A nanobody against a Streptosporangiales DUF1416 domain-containing protein

The starting design was a nanobody that lay across the strands and adjoining loops of a DUF1416 domain-containing protein from Streptosporangiales, gripping mainly through CDR2. All structures and binding outcomes here were computed, and none was measured. Numbering is sequential along each chain.

Target sequence: MSQGCGAPAQTVTLPVGVDLSSQAIIQGVVTGTGGTAYARLLDRTGEFAGEVVVSDEGVFRFFAAPGRWTVRIIAAGGVTRDVEVEAKLGEVTQVSIDL

Starting nanobody: EVQLQASGGGLVQPGGSLRLSCAASGIIFRLYFMSWYRQAPGKQREVVATITDTGFPLYQDSVEGRFTISRDMAKNTVYLQMNSLKPEDTAVYFCNAKGQGPNTENYWGQGTQVTVSS

Backbone model:
């Protein structure tokens, strides 16, 4: 079978053409999940803002407004880890999370 | 009182399918992560799949693509559809309900035996 998977996996490198001057990016690498995982983004009041699948390579990325956010990693069994981050316009904020 | 009633186990041949059910009572179902765990003889209990409060399914590596967790909010029931079963899936399967965040309730049901044998 040809390699006909759907959407490309997220990687630590940004897609070509991303304009960082107007964006704040939070991305990271997750290890220790033992399976599939997702990242939930919570705003500074603790409210849900979004969630993305952690890729097979363990990578997640959010495009967010500048400011304080919480990234919650969630894995099977309800295992969670919260990390607070500060997103800044024109920057990629990197996190590494080991469950 | 919180009760989690698991059912649907049985004996199947490799490549076969089973569907497990877990009916929950005594909790506000939509507020909990619901999980299936399994324990084979001589092994530690391990998570198989979880469905979150937002309905997001999560799987252990060894079952991804073969097992599907789902829920019926009207029946307060979580399901595990197990396809392409292998002998290594043989275990007692347990239903679990866990509240979000640290230091929350963690409830276990009785196990149901799944045996995959040719």
């Amino acid at each position: 079978m040809s390699q006909g998977c759907g959407a490309p996996a997220q990687t630590v490198t940004l897609p070509v053409g991303v304009d960082l001057s107007s964006q704040a990016i939070i991305q990271g690498v997750v290890t220790g999940t033992g399976g599939t995982a997702y990242a939930r983004l919570l705003d500074r009041t603790g409210e849900f803002a979004g969630e993305v699948v952690v890729s097979d390579e363990g990578v997640f990325r959010f495009f967010a407004a500048p400011g304080r956010w919480t990234v919650r990693i969630i894995a099977a069994g309800g295992v969670t880890r919260d990390v607070e981050v500060e997103a800044k316009l024109g920057e990629v904020t990197q996190v590494s999370i080991d469950l | 009182e919180v009760q989690l009633q698991a059912s649907g186990g049985g004996l199947v041949q490799p490549g076969g399918s089973l569907r497990l059910s877990c009916a929950a009572s005594g909790i506000i179902f939509r507020l909990y992560f619901m999980s299936w765990y399994r324990q084979a003889p001589g092994k530690q209990r391990e998570v198989v799949a979880t469905i979150t409060d937002t309905g997001f399914p999560l799987y252990q590596d060894s079952v991804e693509g073969r097992f599907t967790i789902s829920r019926d909010m009207a029946k307060n029931t979580v399901y595990l559809q197990m396809n392409s079963l292998k002998p290594e899936d043989t275990a007692v399967y347990f239903c679990n309900a866990k509240g979000q965040g640290p230091n929350t309730e963690n409830y276990w049901g009785q196990g149901t035996q799944v045996t995959v044998s040719s």

The binder's Leu58 nestled among target Ala37, Tyr38, Ile74, Ala75 and Ala76, while binder Phe33, Val47 and Thr50 covered the target stretch from Ile74 to Gly78. Binder Phe56 rested against target Tyr38 and Glu51. Target Arg40 formed a salt bridge with binder Asp53 and hydrogen bonds with binder Thr54 and Gln100. The backbones of binder Tyr59 and Asp61 bonded to a target loop at Thr36 and Gly34, respectively.

F33I+D53K gave a large predicted loss, and the variant could not be placed reliably on the target. It removed the ring lying on target Ile74 and Gly78 and put a positive charge where aspartate had paired with target Arg40. Either poorer packing or repulsion could have been responsible.

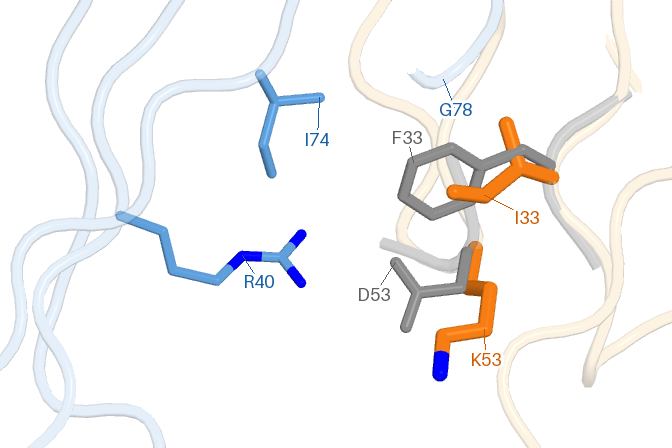
F33I+D53K laid onto the parent's pose near target Arg40, Ile74 and Gly78, with old side chains gray, new ones orange and target residues blue. Each close-up shows one of several predicted models, with close polar atoms joined by dashes; the text counts only contacts that most of the models share.

With T50F+F56I+Q100Y, predicted affinity fell steeply, and no dependable binding mode emerged. Binder Thr50 had touched target Ala76 and hydrogen-bonded to the Gly77 backbone, a site probably ill suited to a bulky ring with no hydroxyl. The other mutations altered the partners of target Tyr38, Glu51 and Arg40, so the cause was not isolated.

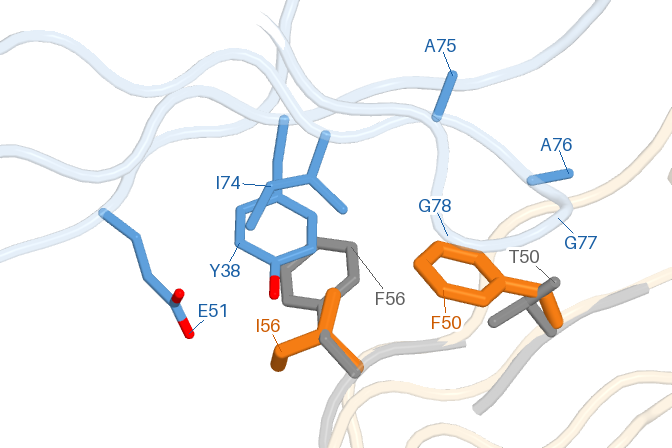
T50F and F56I laid onto the parent's pose, with target Tyr38, Glu51 and Ile74 to Gly78.

F33Y+Y59R produced a large predicted loss, leaving the binder's position uncertain. The added hydroxyl may have been unwelcome against nonpolar target Ile74. Binder Tyr59 had held target Thr36 through its backbone, which arginine could also do, although a new side chain might shift that backbone.

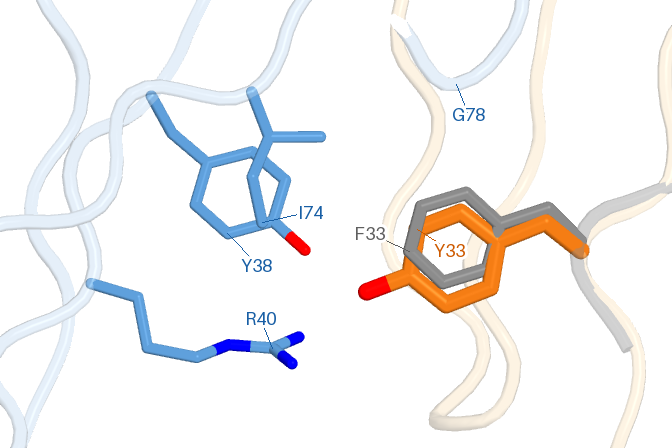
F33Y laid onto the parent's pose beside target Tyr38, Arg40, Ile74 and Gly78.

The modelled interface deteriorated severely with F33N+T52M+L58V, and no trustworthy complex was obtained. Binder Phe33 and Leu58, which had covered target Ile74, became polar and shorter, respectively, plausibly weakening hydrophobic packing. Methionine also added bulk where binder Thr52 had only grazed target Arg40 and Ile74.

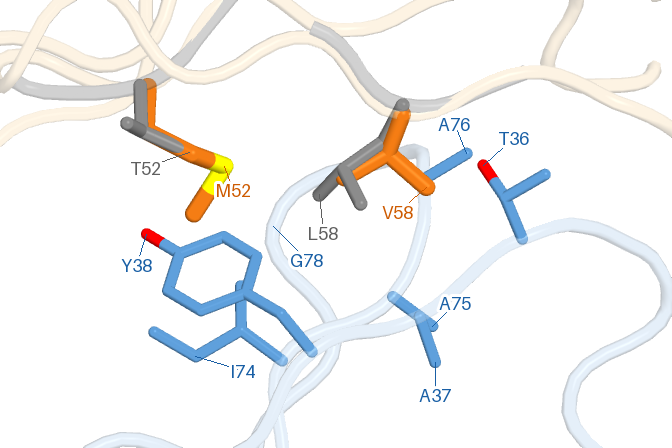
L58V and T52M laid onto the parent's pose, with target Thr36 to Tyr38 and Ile74 to Ala76.

P57T+L58M left predicted affinity about the same, and the starting design remained the parent. Flexible, nonpolar methionine covered much the same patch as leucine, and binder Thr57 made a backbone hydrogen bond to target Tyr38. New CDR3 contacts with target Gly78 and Arg72 may have offset the bonds lost at target Thr36 and Gly34.

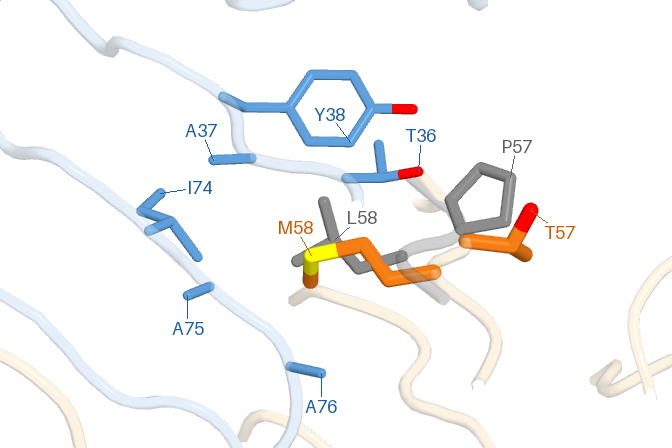
P57T+L58M against target Thr36 to Tyr38 and Ile74 to Ala76.

F56G+L58I brought a predicted gain and became the parent. Glycine gave up the ring's packing on target Tyr38 and Glu51, while isoleucine kept most of leucine's contacts. Binder Phe33, Lys98 and Gln100 reached target Thr80, Gly78 and Arg72, respectively, although binder Thr50 left target Ala76 and binder Tyr59 released target Thr36. Removing the ring may have let CDR2 settle differently, but neither mutation was tested alone.

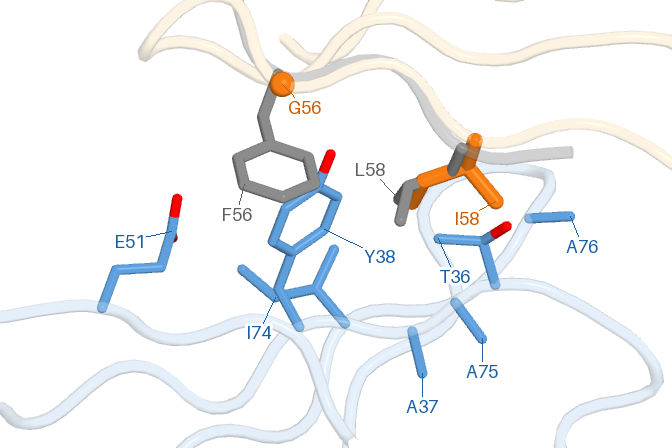
F56G+L58I beside target Thr36 to Tyr38, Glu51 and Ile74 to Ala76.

Predicted affinity fell with T52V+I58L. The restored leucine reached target Ala37, and binder Thr50 and Tyr59 recovered their earlier contacts, but the valine merely brushed target Arg40. The parent's backbone hydrogen bond from binder Pro57 to target Tyr38 disappeared, as did the CDR3 contacts with target Gly78 and Arg72. These losses apparently outweighed the recoveries.

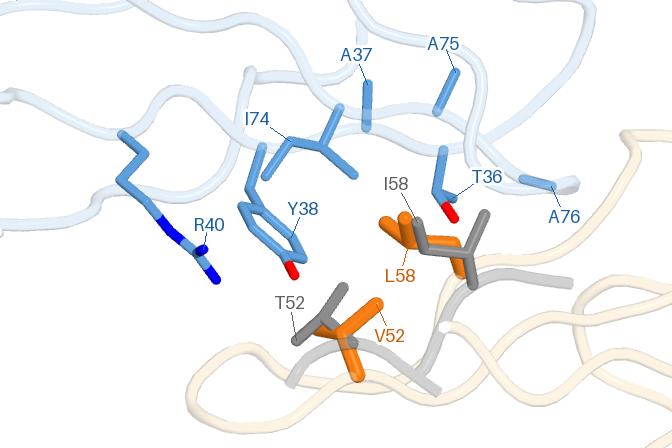
T52V+I58L with target Thr36 to Tyr38, Arg40 and Ile74 to Ala76.

D53G+T54Q+P57S led to a predicted loss. Glycine erased the salt bridge to target Arg40, and glutamine lay against target Phe48 instead of hydrogen-bonding to Arg40 and Glu51 as threonine had. Serine preserved the backbone bond to target Tyr38. Depriving the charged target residues of partners was a likely cost, even though the bonds to target Thr36 returned.

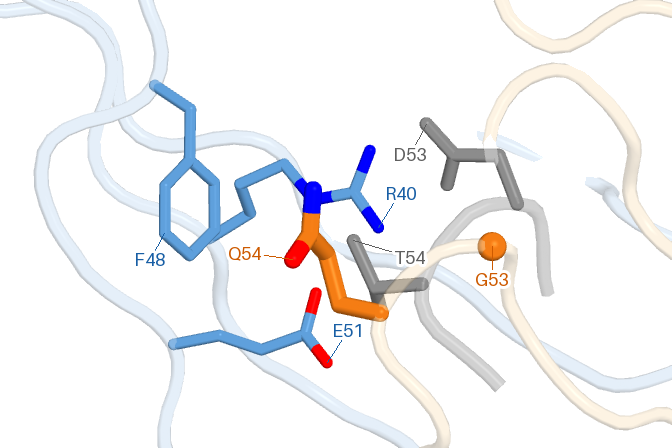
D53G and T54Q near target Arg40, Phe48 and Glu51.

With T52V+P57G+I58L, the modelled interface improved, and this variant became the parent, with F56G retained. Binder Val52 now packed against target Tyr38, and binder Gly57 kept the backbone bond to that residue. Binder Leu58 regained target Ala37, and binder Tyr59 again bonded to target Thr36. Only P57G separated this variant from the unfavorable T52V+I58L, so glycine made the difference in that background. Freed from the proline ring, the backbone could presumably satisfy target Thr36 and Tyr38 together.

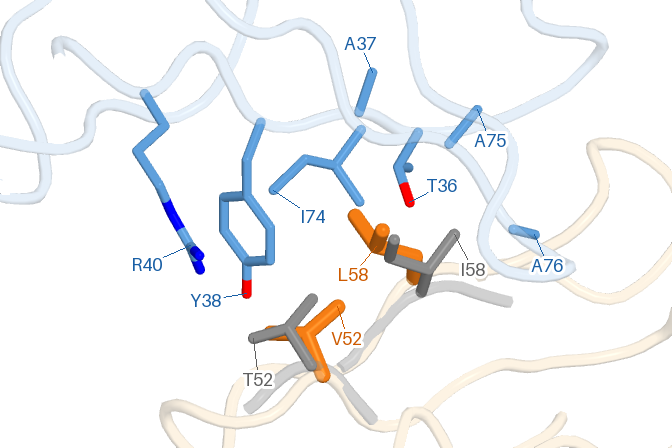
T52V and I58L among target Thr36 to Tyr38, Arg40 and Ile74 to Ala76.

L58V+Y59F caused a large predicted loss. Valine, a carbon shorter than leucine, no longer reached target Ile74, whereas phenylalanine maintained the backbone bonds to target Thr36. This pointed to the lost hydrophobic contact, without excluding a role for the tyrosine hydroxyl.

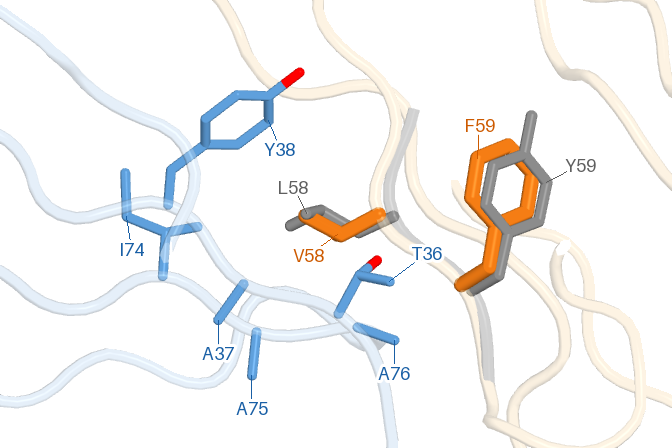
L58V+Y59F against target Thr36 to Tyr38 and Ile74 to Ala76.

The modelled interface deteriorated with V52I+L58I. Binder Ile52 still met target Tyr38, but binder Ile58 missed target Ala37 and Ile74, and other contacts with target Thr36, Ala76 and Gly77 were lost. Ile58 had reached target Ile74 in an earlier parent, so its fit seemed to depend on the surrounding loop.

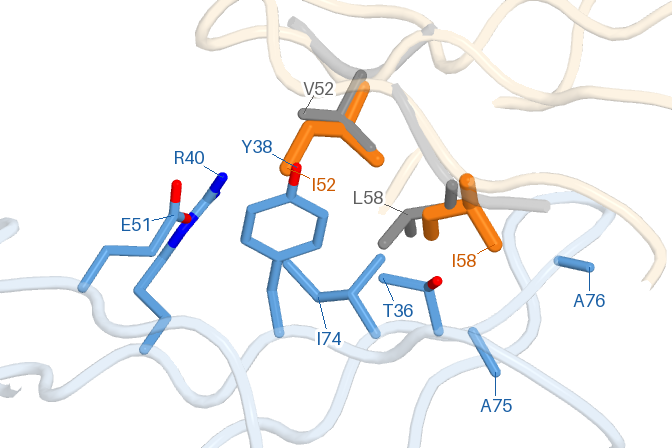
V52I+L58I near target Thr36, Tyr38, Arg40, Glu51 and Ile74 to Ala76.

For F33T+V52A, predicted affinity fell sharply, and the binder found no convincing placement. Both side chains shrank, probably uncovering target Ile74 and Tyr38, where phenylalanine and valine had packed.

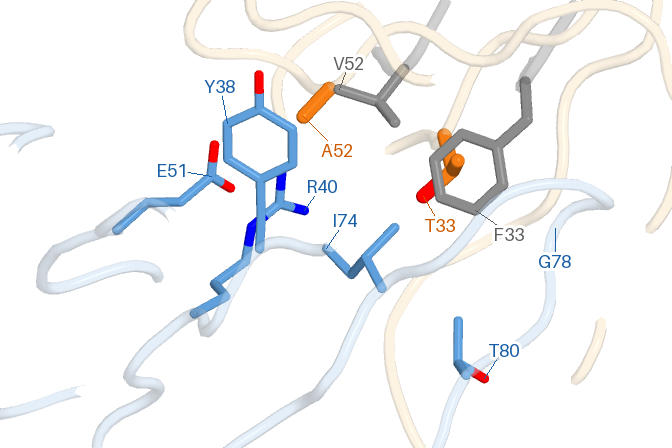
F33T+V52A with target Tyr38, Arg40, Ile74, Gly78 and Thr80.

T50I+G57S+Y59L resulted in a large predicted loss, with a complex too uncertain to interpret. Isoleucine lacked a hydroxyl to offer the backbone of target Gly77, which threonine had bonded. The other mutations may have disturbed the binder backbone running along target Thr36 and Tyr38.

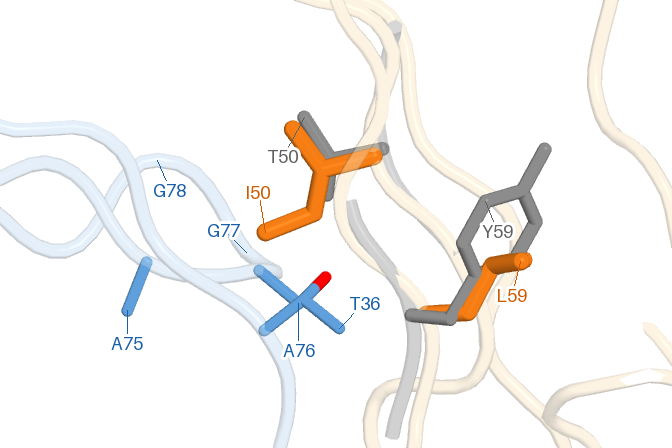
T50I and Y59L laid onto the parent's pose beside target Thr36 and Ala75 to Gly78.

With F33T+G57I, the modelled interface deteriorated greatly. Threonine touched target Gly78 but fell short of Ile74. Binder Leu58 also lost target Ile74, although binder Val52 gained it. Binder Ile57 kept the bond to target Tyr38, but the backbone pairing of binder Tyr59 with target Thr36 broke. Thinner packing and a stiffer loop could each have contributed.

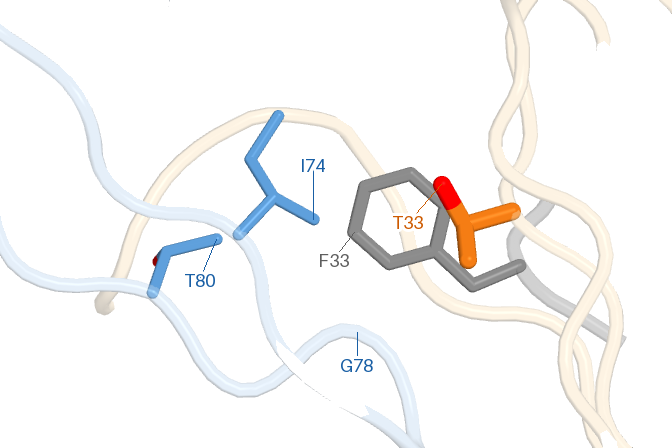
F33T beside target Ile74, Gly78 and Thr80.

T54Y+G56V+G57L gave a large predicted loss, and no reliable arrangement was found. A big ring replaced the threonine bonded to target Glu51, and both glycines near target Tyr38 acquired branched side chains, which may have crowded or constrained CDR2.

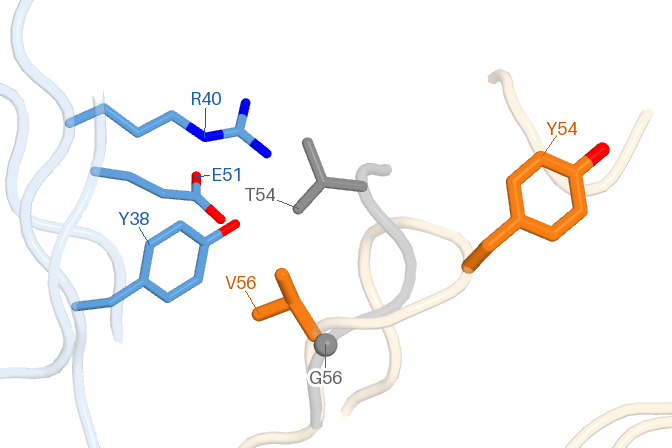
T54Y and G56V laid onto the parent's pose near target Tyr38, Arg40 and Glu51.

Predicted affinity rose with Q100N+P102R, and both mutations were kept. Neither CDR3 position had touched the target consistently in the parent. Afterward, binder Asn100 only skimmed target Arg72 and binder Arg102 had no lasting partner, so the contacts did not explain the gain.

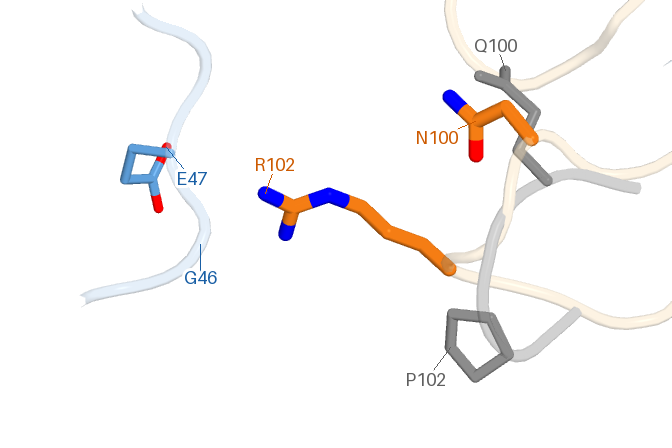
Q100N+P102R with target Gly46 and Glu47.

That variant was the best overall. It carried T52V+F56G+P57G+Q100N+P102R, had a confidently modelled interface and represented a large predicted gain over the start.

Final nanobody: EVQLQASGGGLVQPGGSLRLSCAASGIIFRLYFMSWYRQAPGKQREVVATIVDTGGGLYQDSVEGRFTISRDMAKNTVYLQMNSLKPEDTAVYFCNAKGNGRNTENYWGQGTQVTVSS

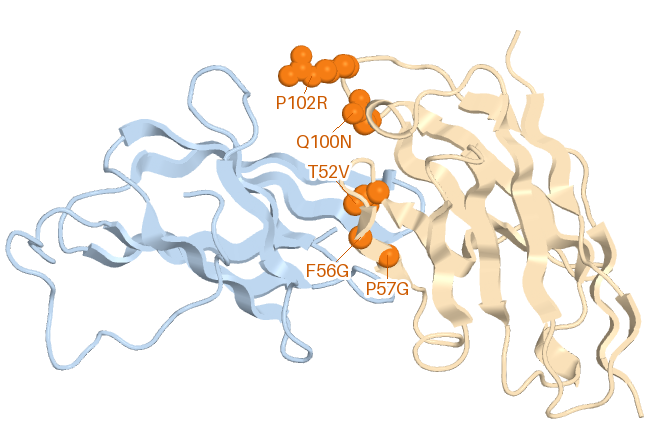
The final complex, with the target pale blue, the binder pale orange and the side chains that differ from the start as orange spheres.

Against this target, the predictions favored a binder that covered the nonpolar surface around target Tyr38 and Ile74 to Gly78. On the binder, that meant phenylalanine at 33, valine at 47 and a side chain with leucine's reach at 58, where methionine was tolerated and isoleucine depended on context. Valine suited 52 when glycine occupied 57, and glycines at 56 and 57 were the preferred combination.

The favored polar contacts joined binder Asp53 and Thr54 to the target's Arg40 and Glu51 patch, and binder Thr50 and Lys98 to the target backbone around Gly77. Backbone bonds from binder positions 57, 59 and 61 held target Tyr38, Thr36 and Gly34. The predictions argued against replacing binder Phe33 or Asp53, shortening Leu58 to valine, making position 50 hydrophobic, or loading 54, 56 and 57 with bulk, although each of these warnings came from mutations made in combination.